The target was a TonB C-terminal domain-containing protein from Alphaproteobacteria.

Target sequence: MKHLILASLFVAGAAAAAPTLETGSGDWSNVPQMHPRGSATIDTDVVTAMIGLVDSGECNIPGQRPGRISMSVPFLTKFDAQGLAERVVIRPVGCTRADGLLAQEVRRMVETRIFRPEGGEQEGWFRGEIAFSYFRE

Starting binder: DDEEEFKRTAKQVVKFLKENPGEKIVVKVKNKERYERLVEIIEEAGVKDVLIVRIQGEGDDEVVIEIIQR

This is the structural model for those sequences.
Amino acid sequence: MKHLILASLFVAGAAAAAPTLETGSGDWSNVPQMHPRGSATIDTDVVTAMIGLVDSGECNIPGQRPGRISMSVPFLTKFDAQGLAERVVIRPVGCTRADGLLAQEVRRMVETRIFRPEGGEQEGWFRGEIAFSYFRE
Amino acid sequence: DDEEEFKRTAKQVVKFLKENPGEKIVVKVKNKERYERLVEIIEEAGVKDVLIVRIQGEGDDEVVIEIIQR
Repeated sequence: MKHLILASLFVAGAAAAAPTLETGSGDWSNVPQMHPRGSATIDTDVVTAMIGLVDSGECNIPGQRPGRISMSVPFLTKFDAQGLAERVVIRPVGCTRADGLLAQEVRRMVETRIFRPEGGEQEGWFRGEIAFSYFRE
Repeated sequence: DDEEEFKRTAKQVVKFLKENPGEKIVVKVKNKERYERLVEIIEEAGVKDVLIVRIQGEGDDEVVIEIIQR
């Protein structure tokens, strides 16, 4: 489905492609919120992977347990003058593998314009949040 | 009354989910407080195999519930 939104990766030759995880803490309430358009859904494959990390014991995330996941993940995105995402920062959840998985999904949603600022003057930092819950047991 | 509407909608969602067990259904809620309340209601009702996702955007004070089958 998705276009190669990372055409900037090919054009810029910036080898600083997607692998770097950025995490952050602090009060982000002063950062303006993004306004997503239409219905936005975290990829169910990502949720399945998160469930597997908790079920296997590879991730011991506070507040989560096998068969029961309920998370809220605040994030920040910096957009350049062309409205393209330059950086994504997530609030860590307590497991490096899970943080990486969530950051990758946030980046995908931002790069595919599921989350984006309105208008062409939306350069700068914006905040968003994904929250999801899944109960097997 | 928005609170009564939420309570009625939450009951309908729980009833629907109990009548359709084993389906992977995505329930989307825009308002954060109502998302959190709905998650608690669904968990306490013992509904399983449901993905609940919060959508951040305009209209945060209204319950928007979408069912997506995947």

Every structure and binding change here came from computer prediction, with nothing measured at the bench.

## Positions 28, 43 and 51

The K28N, E43F, L51N variant showed far poorer predicted binding than the starting design. Originally, binder Lys28 lay against target Ser39 and Thr41, Glu43 formed a salt bridge with target Arg68, and Leu51 touched target Val47. The variant could not be placed reliably, so we could not separate the three effects.

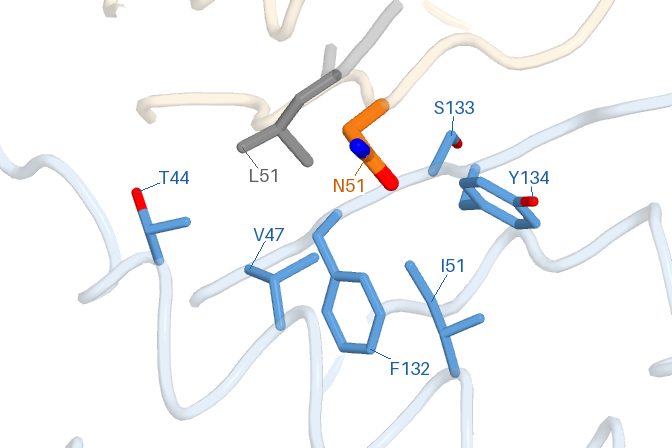
L51N near target Val47 and Phe132, with the old side chain gray, the new one orange and target residues blue. Dashes in these pictures mark polar contacts in a single prediction; some don't hold up in repeat predictions, and the text doesn't count them.

## Position 35

After Y35R, the binder was predicted to lose affinity relative to the start. From the binder's second helix, Tyr35 had rested on target Ala131 and hydrogen-bonded to Phe132 and Ser133. The new arrangement was uncertain, but a flexible, charged arginine probably substituted poorly for that ring.

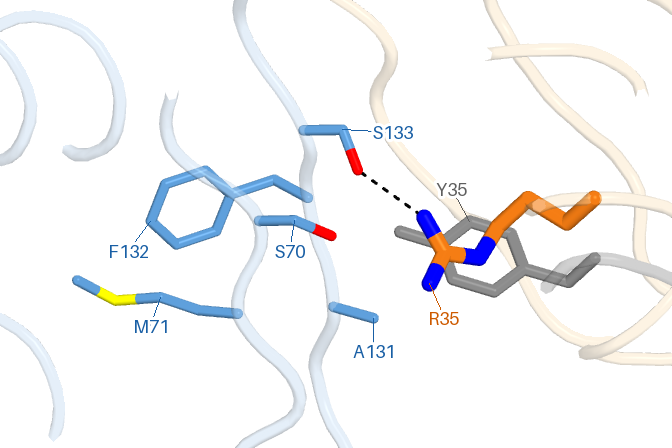
Y35R beside target Ala131, Phe132 and Ser133.

## Positions 35, 51 and 52

Comparing Y35L, L51Q and I52W with the start, predicted binding favored the start by far. Ile52, in the binder's second strand, had paired backbone to backbone with target Ser133. No dependable complex emerged; the lost tyrosine, polar glutamine or bulky tryptophan could each have contributed.

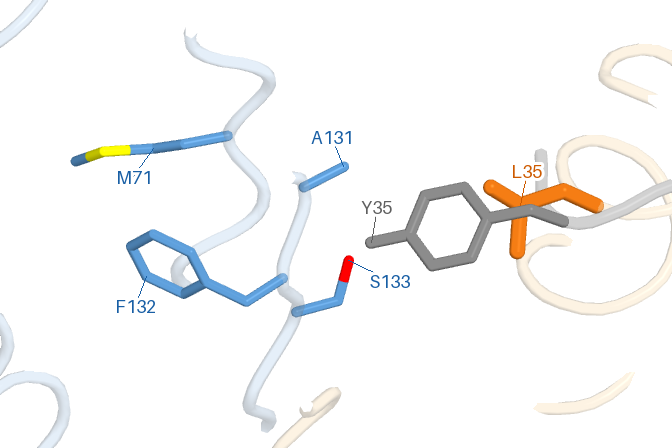
Y35L, laid onto the earlier pose, near target Ala131 and Ser133.

## Positions 35 and 50

The Y35V, V50F variant showed poorer computed binding. Valine could not supply the tyrosine's side-chain hydrogen bonds, while phenylalanine enlarged a binder residue that had only grazed target Ser133 through Phe135. With the docking unresolved, either remained a possible cause.

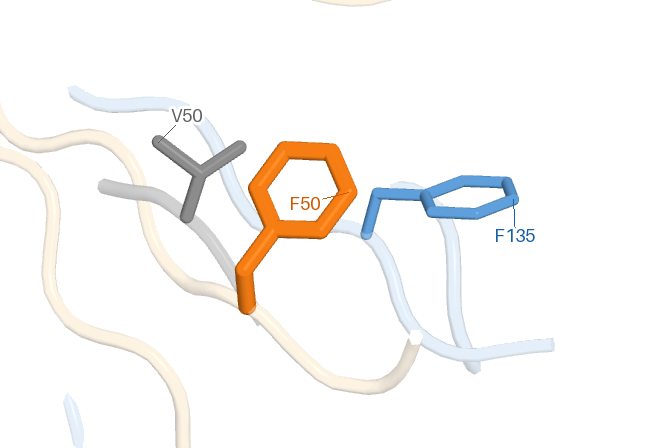
V50F beside target Phe135.

## Positions 43 and 52

After E43L and I52L, modelled affinity fell below the starting design's, and the binder's placement was unclear. Removing the charge that paired with target Arg68 was a plausible reason, although leucine at binder position 52 also favors strands less than isoleucine does.

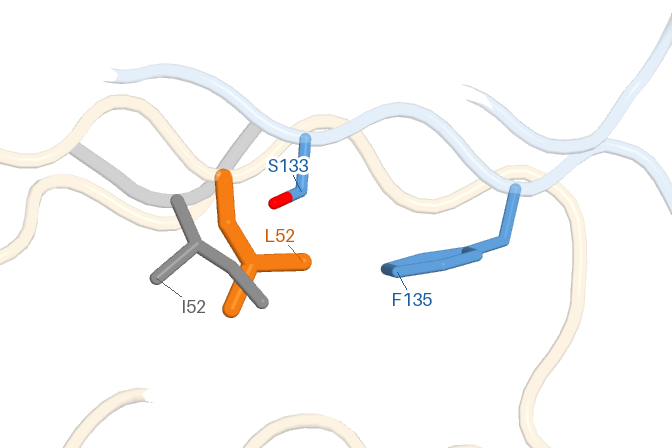
I52L near target Ser133 and Phe135.

## Positions 35 and 54

Between the Y35F, R54Q variant and the start, the predicted advantage went to the start. The edits removed the binder tyrosine's hydrogen-bonding hydroxyl and the arginine that bridged to target Glu129. Both losses may have mattered, but there was no trustworthy structure to check.

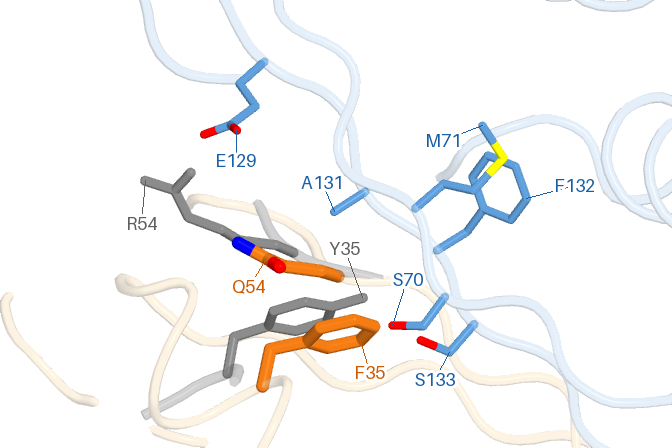
Y35F and R54Q with target Glu129, Ala131 and Ser133.

## Positions 39, 43 and 57

The V39S, E43V, G57I variant showed weaker predicted binding. Binder Val39 and Glu43 had both leaned on target Phe135, while loop residue Gly57 just brushed target Pro36. Lost helix packing and charge pairing were possible explanations, though the variant found no convincing position.

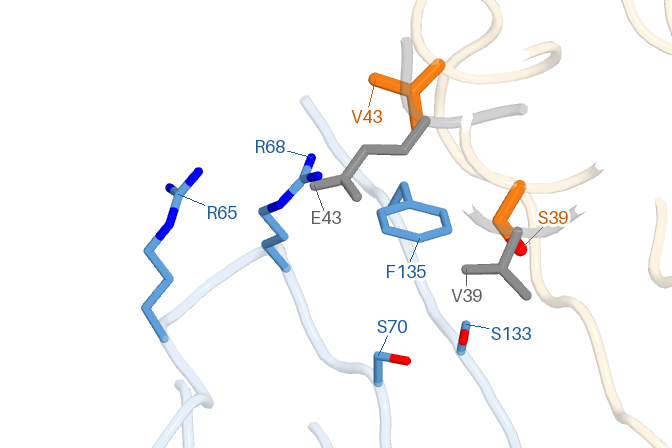
E43V and V39S near target Arg68, Ser133 and Phe135.

## Position 49

After D49N, the binder gained predicted affinity, making this the best design so far. Asn49, on the second strand, kept the hydrogen bond to target Tyr134 and the backbone pairing with Phe135. Elsewhere, binder Leu51 reached target Phe132 and the helix added packing, though Lys32 lost its bridge to target Glu129. Removing a negative charge near target Glu137 may have helped.

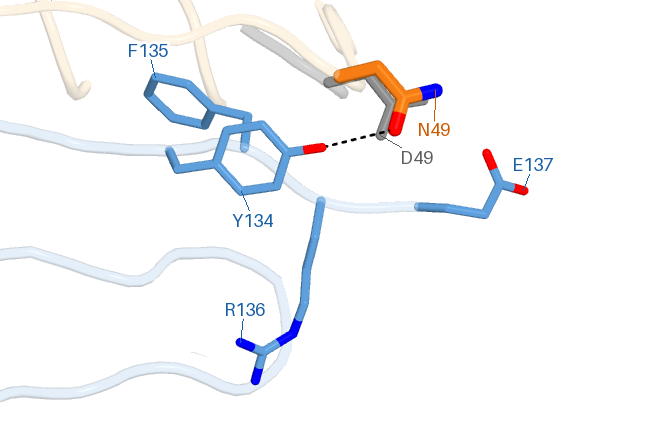
D49N alongside target Tyr134 through Glu137.

## Positions 56 and 69

Against the best design so far, Q56K with Q69P held the advantage in computed binding, and both edits were kept. Binder position 56 traded a hydrogen bond to target Gln33 for packing against it, and brought a positive charge near target Arg127. Binder position 69 made no lasting contact either way. These contacts did not explain the gain.

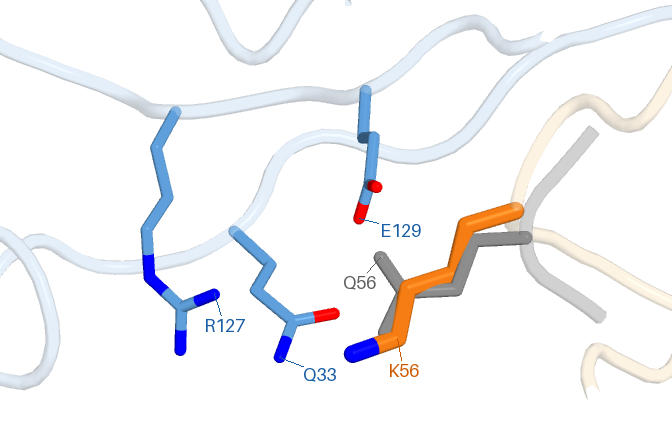
Q56K among target Gln33, Arg127 and Glu129.

## Positions 16, 24 and 58

The F16Q, K24E, E58D variant showed far poorer predicted binding. Binder position 16 stayed off the interface, and position 24 lost a faint touch on target Tyr134. Binder Asp58 hydrogen-bonded to target Gln33 but approached the like-charged Glu129, while binder Tyr35 lost a hydrogen bond to target Ser133. No single edit could be blamed.

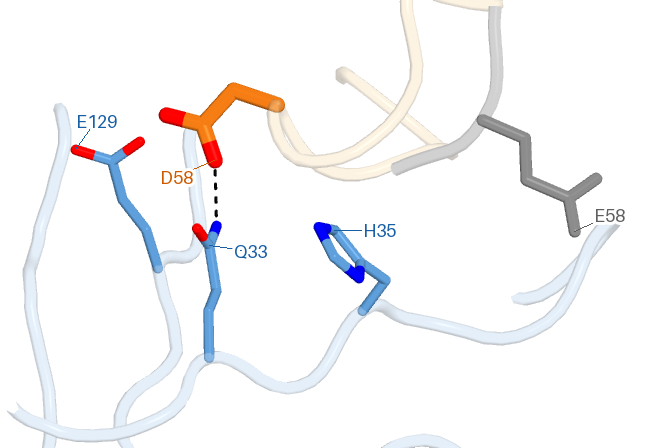
E58D near target Gln33, His35 and Glu129, with the old binder laid onto the new pose.

## Positions 28 and 56

After K28L and K56F, expected affinity dropped below that of the best design so far. Binder Leu28 gave up the lysine's hydrogen bond to target Ser39 and its contact with Thr41. Binder Phe56 found target Pro36, but its neighbor Ile55 lost that same contact, so the ring may merely have displaced existing packing.

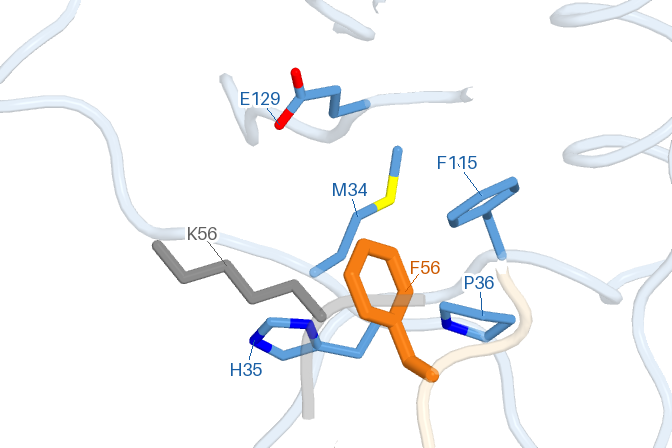
K56F near target Pro36 and Phe115, with the old binder laid onto the new pose.

## Positions 48, 51 and 57

Set against K48Q, L51M and G57A, the best design so far kept a large predicted advantage. Binder Gln48 no longer touched target Arg136, and Met51 held target Val47 but lost Phe132 and Tyr134. Binder Arg54 also lost its bridge to target Glu129. New packing of Ala57 on target Pro36 apparently could not compensate.

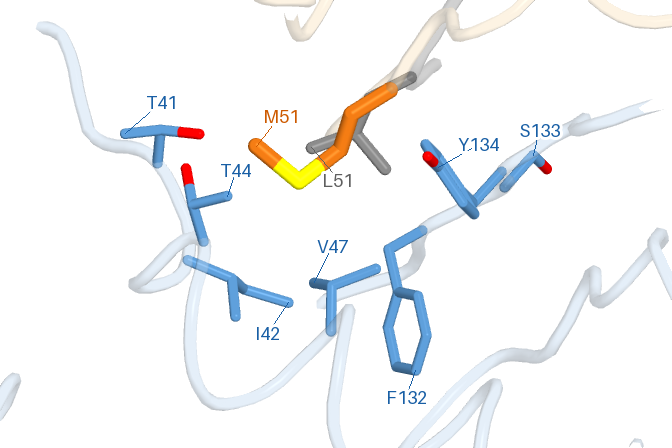
L51M near target Val47, Phe132 and Tyr134.

## Positions 43 and 56

The E43K, K56Y variant showed far weaker modelled binding. Binder Glu43 had been bridging target Arg65 and Arg68, so a lysine there probably met repulsion. Without a reliable complex, the tyrosine's part remained unknown.

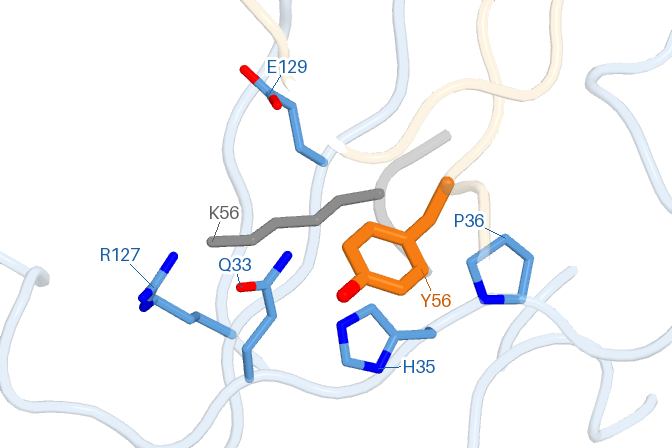
K56Y near target Gln33, Pro36 and Arg127.

## Positions 51, 54 and 56

After L51V, R54P and K56L, predicted affinity fell sharply. Proline has neither a charge nor a backbone amide hydrogen, and binder position 54 lost both its bridge to target Glu129 and its backbone bond to Ala131. The shorter Val51 retained only target Tyr134, Leu56 skimmed target His35 and Pro36, and the whole binder shifted, suggesting disrupted strand pairing.

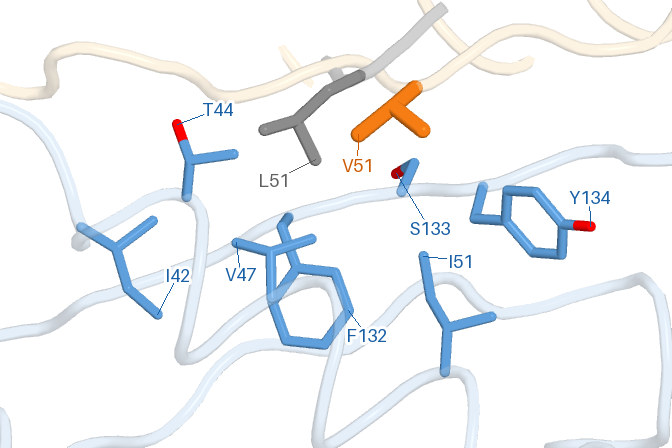
L51V near target Val47, Phe132 and Tyr134.

## Position 43

With E43R alone, the computed comparison strongly favored the best design so far. Binder Arg43 still touched target Phe135, but the salt bridges to Arg65 and Arg68 gave way to like charges side by side. This isolated edit supported the inference that the patch preferred an acidic partner.

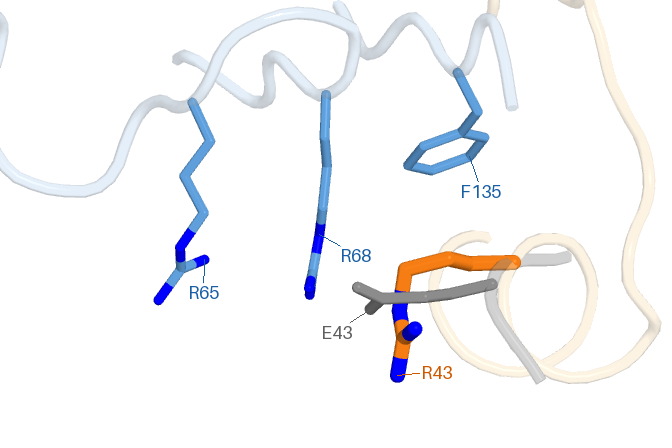
E43R facing target Arg65, Arg68 and Phe135.

## Position 51

The L51M variant showed poorer predicted binding. Methionine touched target Thr44 and Val47 but let go of Phe132 and Tyr134. Hydrophobicity alone seemed insufficient here; leucine's particular length and branching probably fitted those rings better.

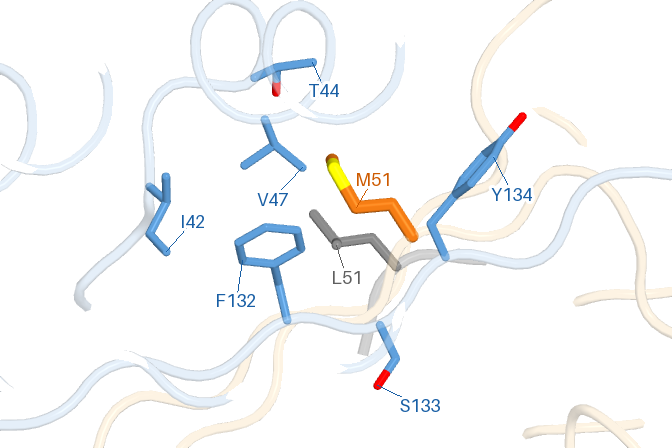
L51M among target Thr44, Val47, Phe132 and Tyr134.

## Positions 58, 60 and 62

After E58D, D60E and E62I, the binder gained modelled affinity, and all three edits were carried forward. None of these positions had held a steady contact. Now loop residue Asp58 met target His35, and Ile62, on the binder's third strand, settled against target Pro36 and Ser39, while binder Glu60 stayed free. The wider footprint plausibly helped, though no edit was isolated.

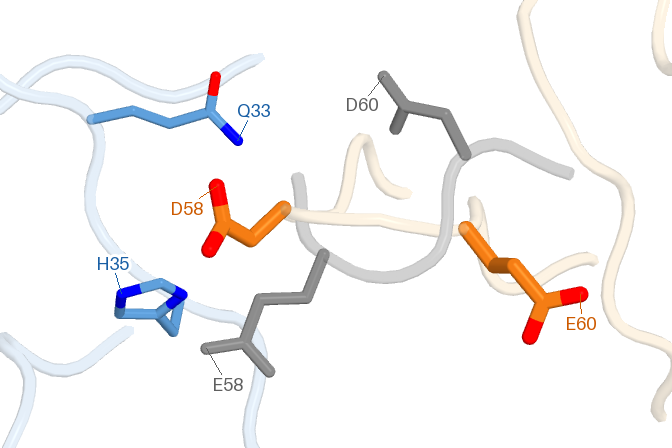
E58D and D60E with target Gln33 and His35, the old binder laid onto the new pose.

## Positions 16 and 68

Against the best design so far, F16Q with I68L came out ahead in predicted binding, and both were retained. Binder Gln16 remained away from the target, while Leu68 kept target Tyr134 and lost Thr44. Binder Asn49 exchanged a hydrogen bond to target Glu137 for bonds to Tyr134 and the Arg136 backbone. The edited residues' own contacts offered no clear explanation.

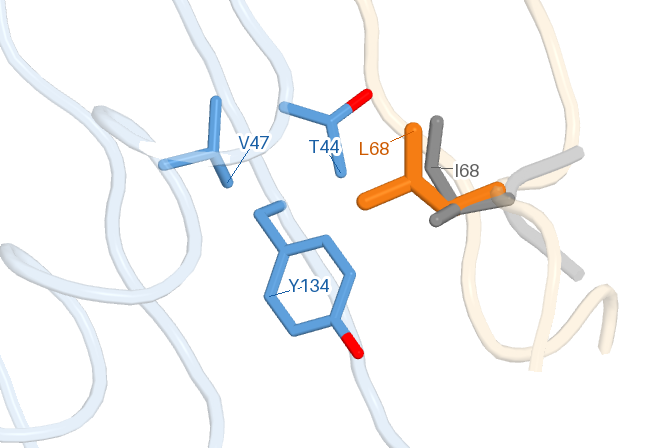
I68L near target Thr44, Val47 and Tyr134.

## Positions 56 and 66

The K56I, E66D variant showed poorer computed binding and was set aside. Binder Ile56 preserved the backbone bond to target Glu129 but left Gln33. Binder Asp66, perhaps too short, lost the hydrogen bond to target Thr41, and helix residues Tyr35 and Val39 of the binder also shed contacts. Either edit could have been responsible.

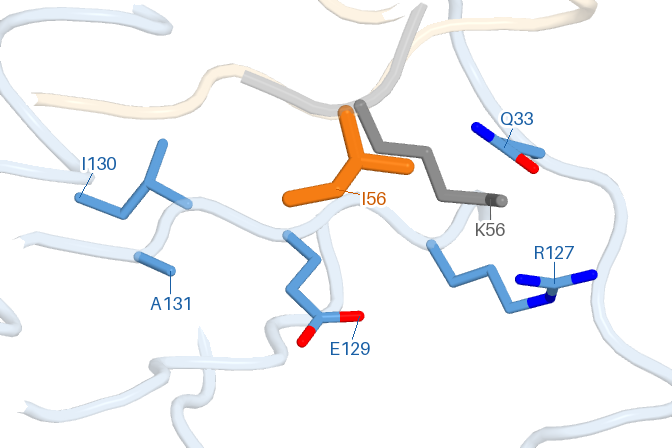
K56I near target Gln33, Glu129 and Ile130.

## What the predictions favored

The best design overall carried F16Q, D49N, Q56K, E58D, D60E, E62I, I68L and Q69P, and was predicted to bind far better than the start.

Final binder: DDEEEFKRTAKQVVKQLKENPGEKIVVKVKNKERYERLVEIIEEAGVKNVLIVRIKGDGEDIVVIEILPR

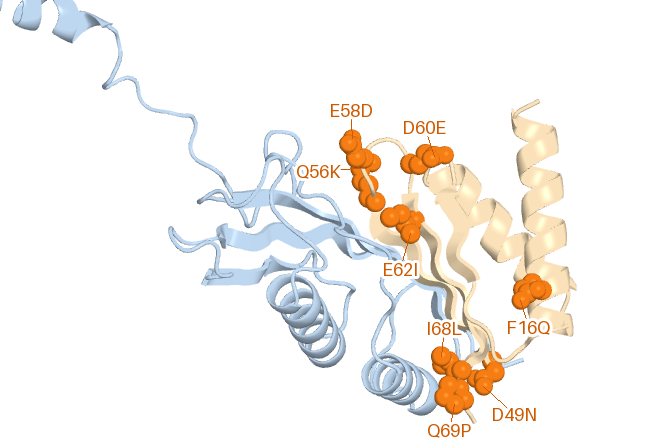
The final complex, with the target pale blue, the binder pale orange and side chains that differ from the start as orange spheres.

The predictions favored a binder whose second strand, positions 49 to 56, paired with the target backbone from Glu129 to Arg136. Along it, they preferred a neutral asparagine at 49, leucine at 51 against target Val47 and Phe132, and arginine at 54 opposite target Glu129. From the helix, they favored tyrosine at 35 bonding to target Ser133, valine at 39 against target Phe135, and glutamate at 43 facing target Arg65 and Arg68.

Around that core, the better designs had lysine at 56 by target Gln33, a hydrophobic residue at 62 over target Pro36, and glutamate at 66 reaching target Thr41. Single edits supported the preferences at 35, 43, 49 and 51; the others rested on combined edits.

The predictions argued against replacing binder Tyr35 or Leu51, putting a positive charge at 43 and, less directly, placing proline within the pairing strand.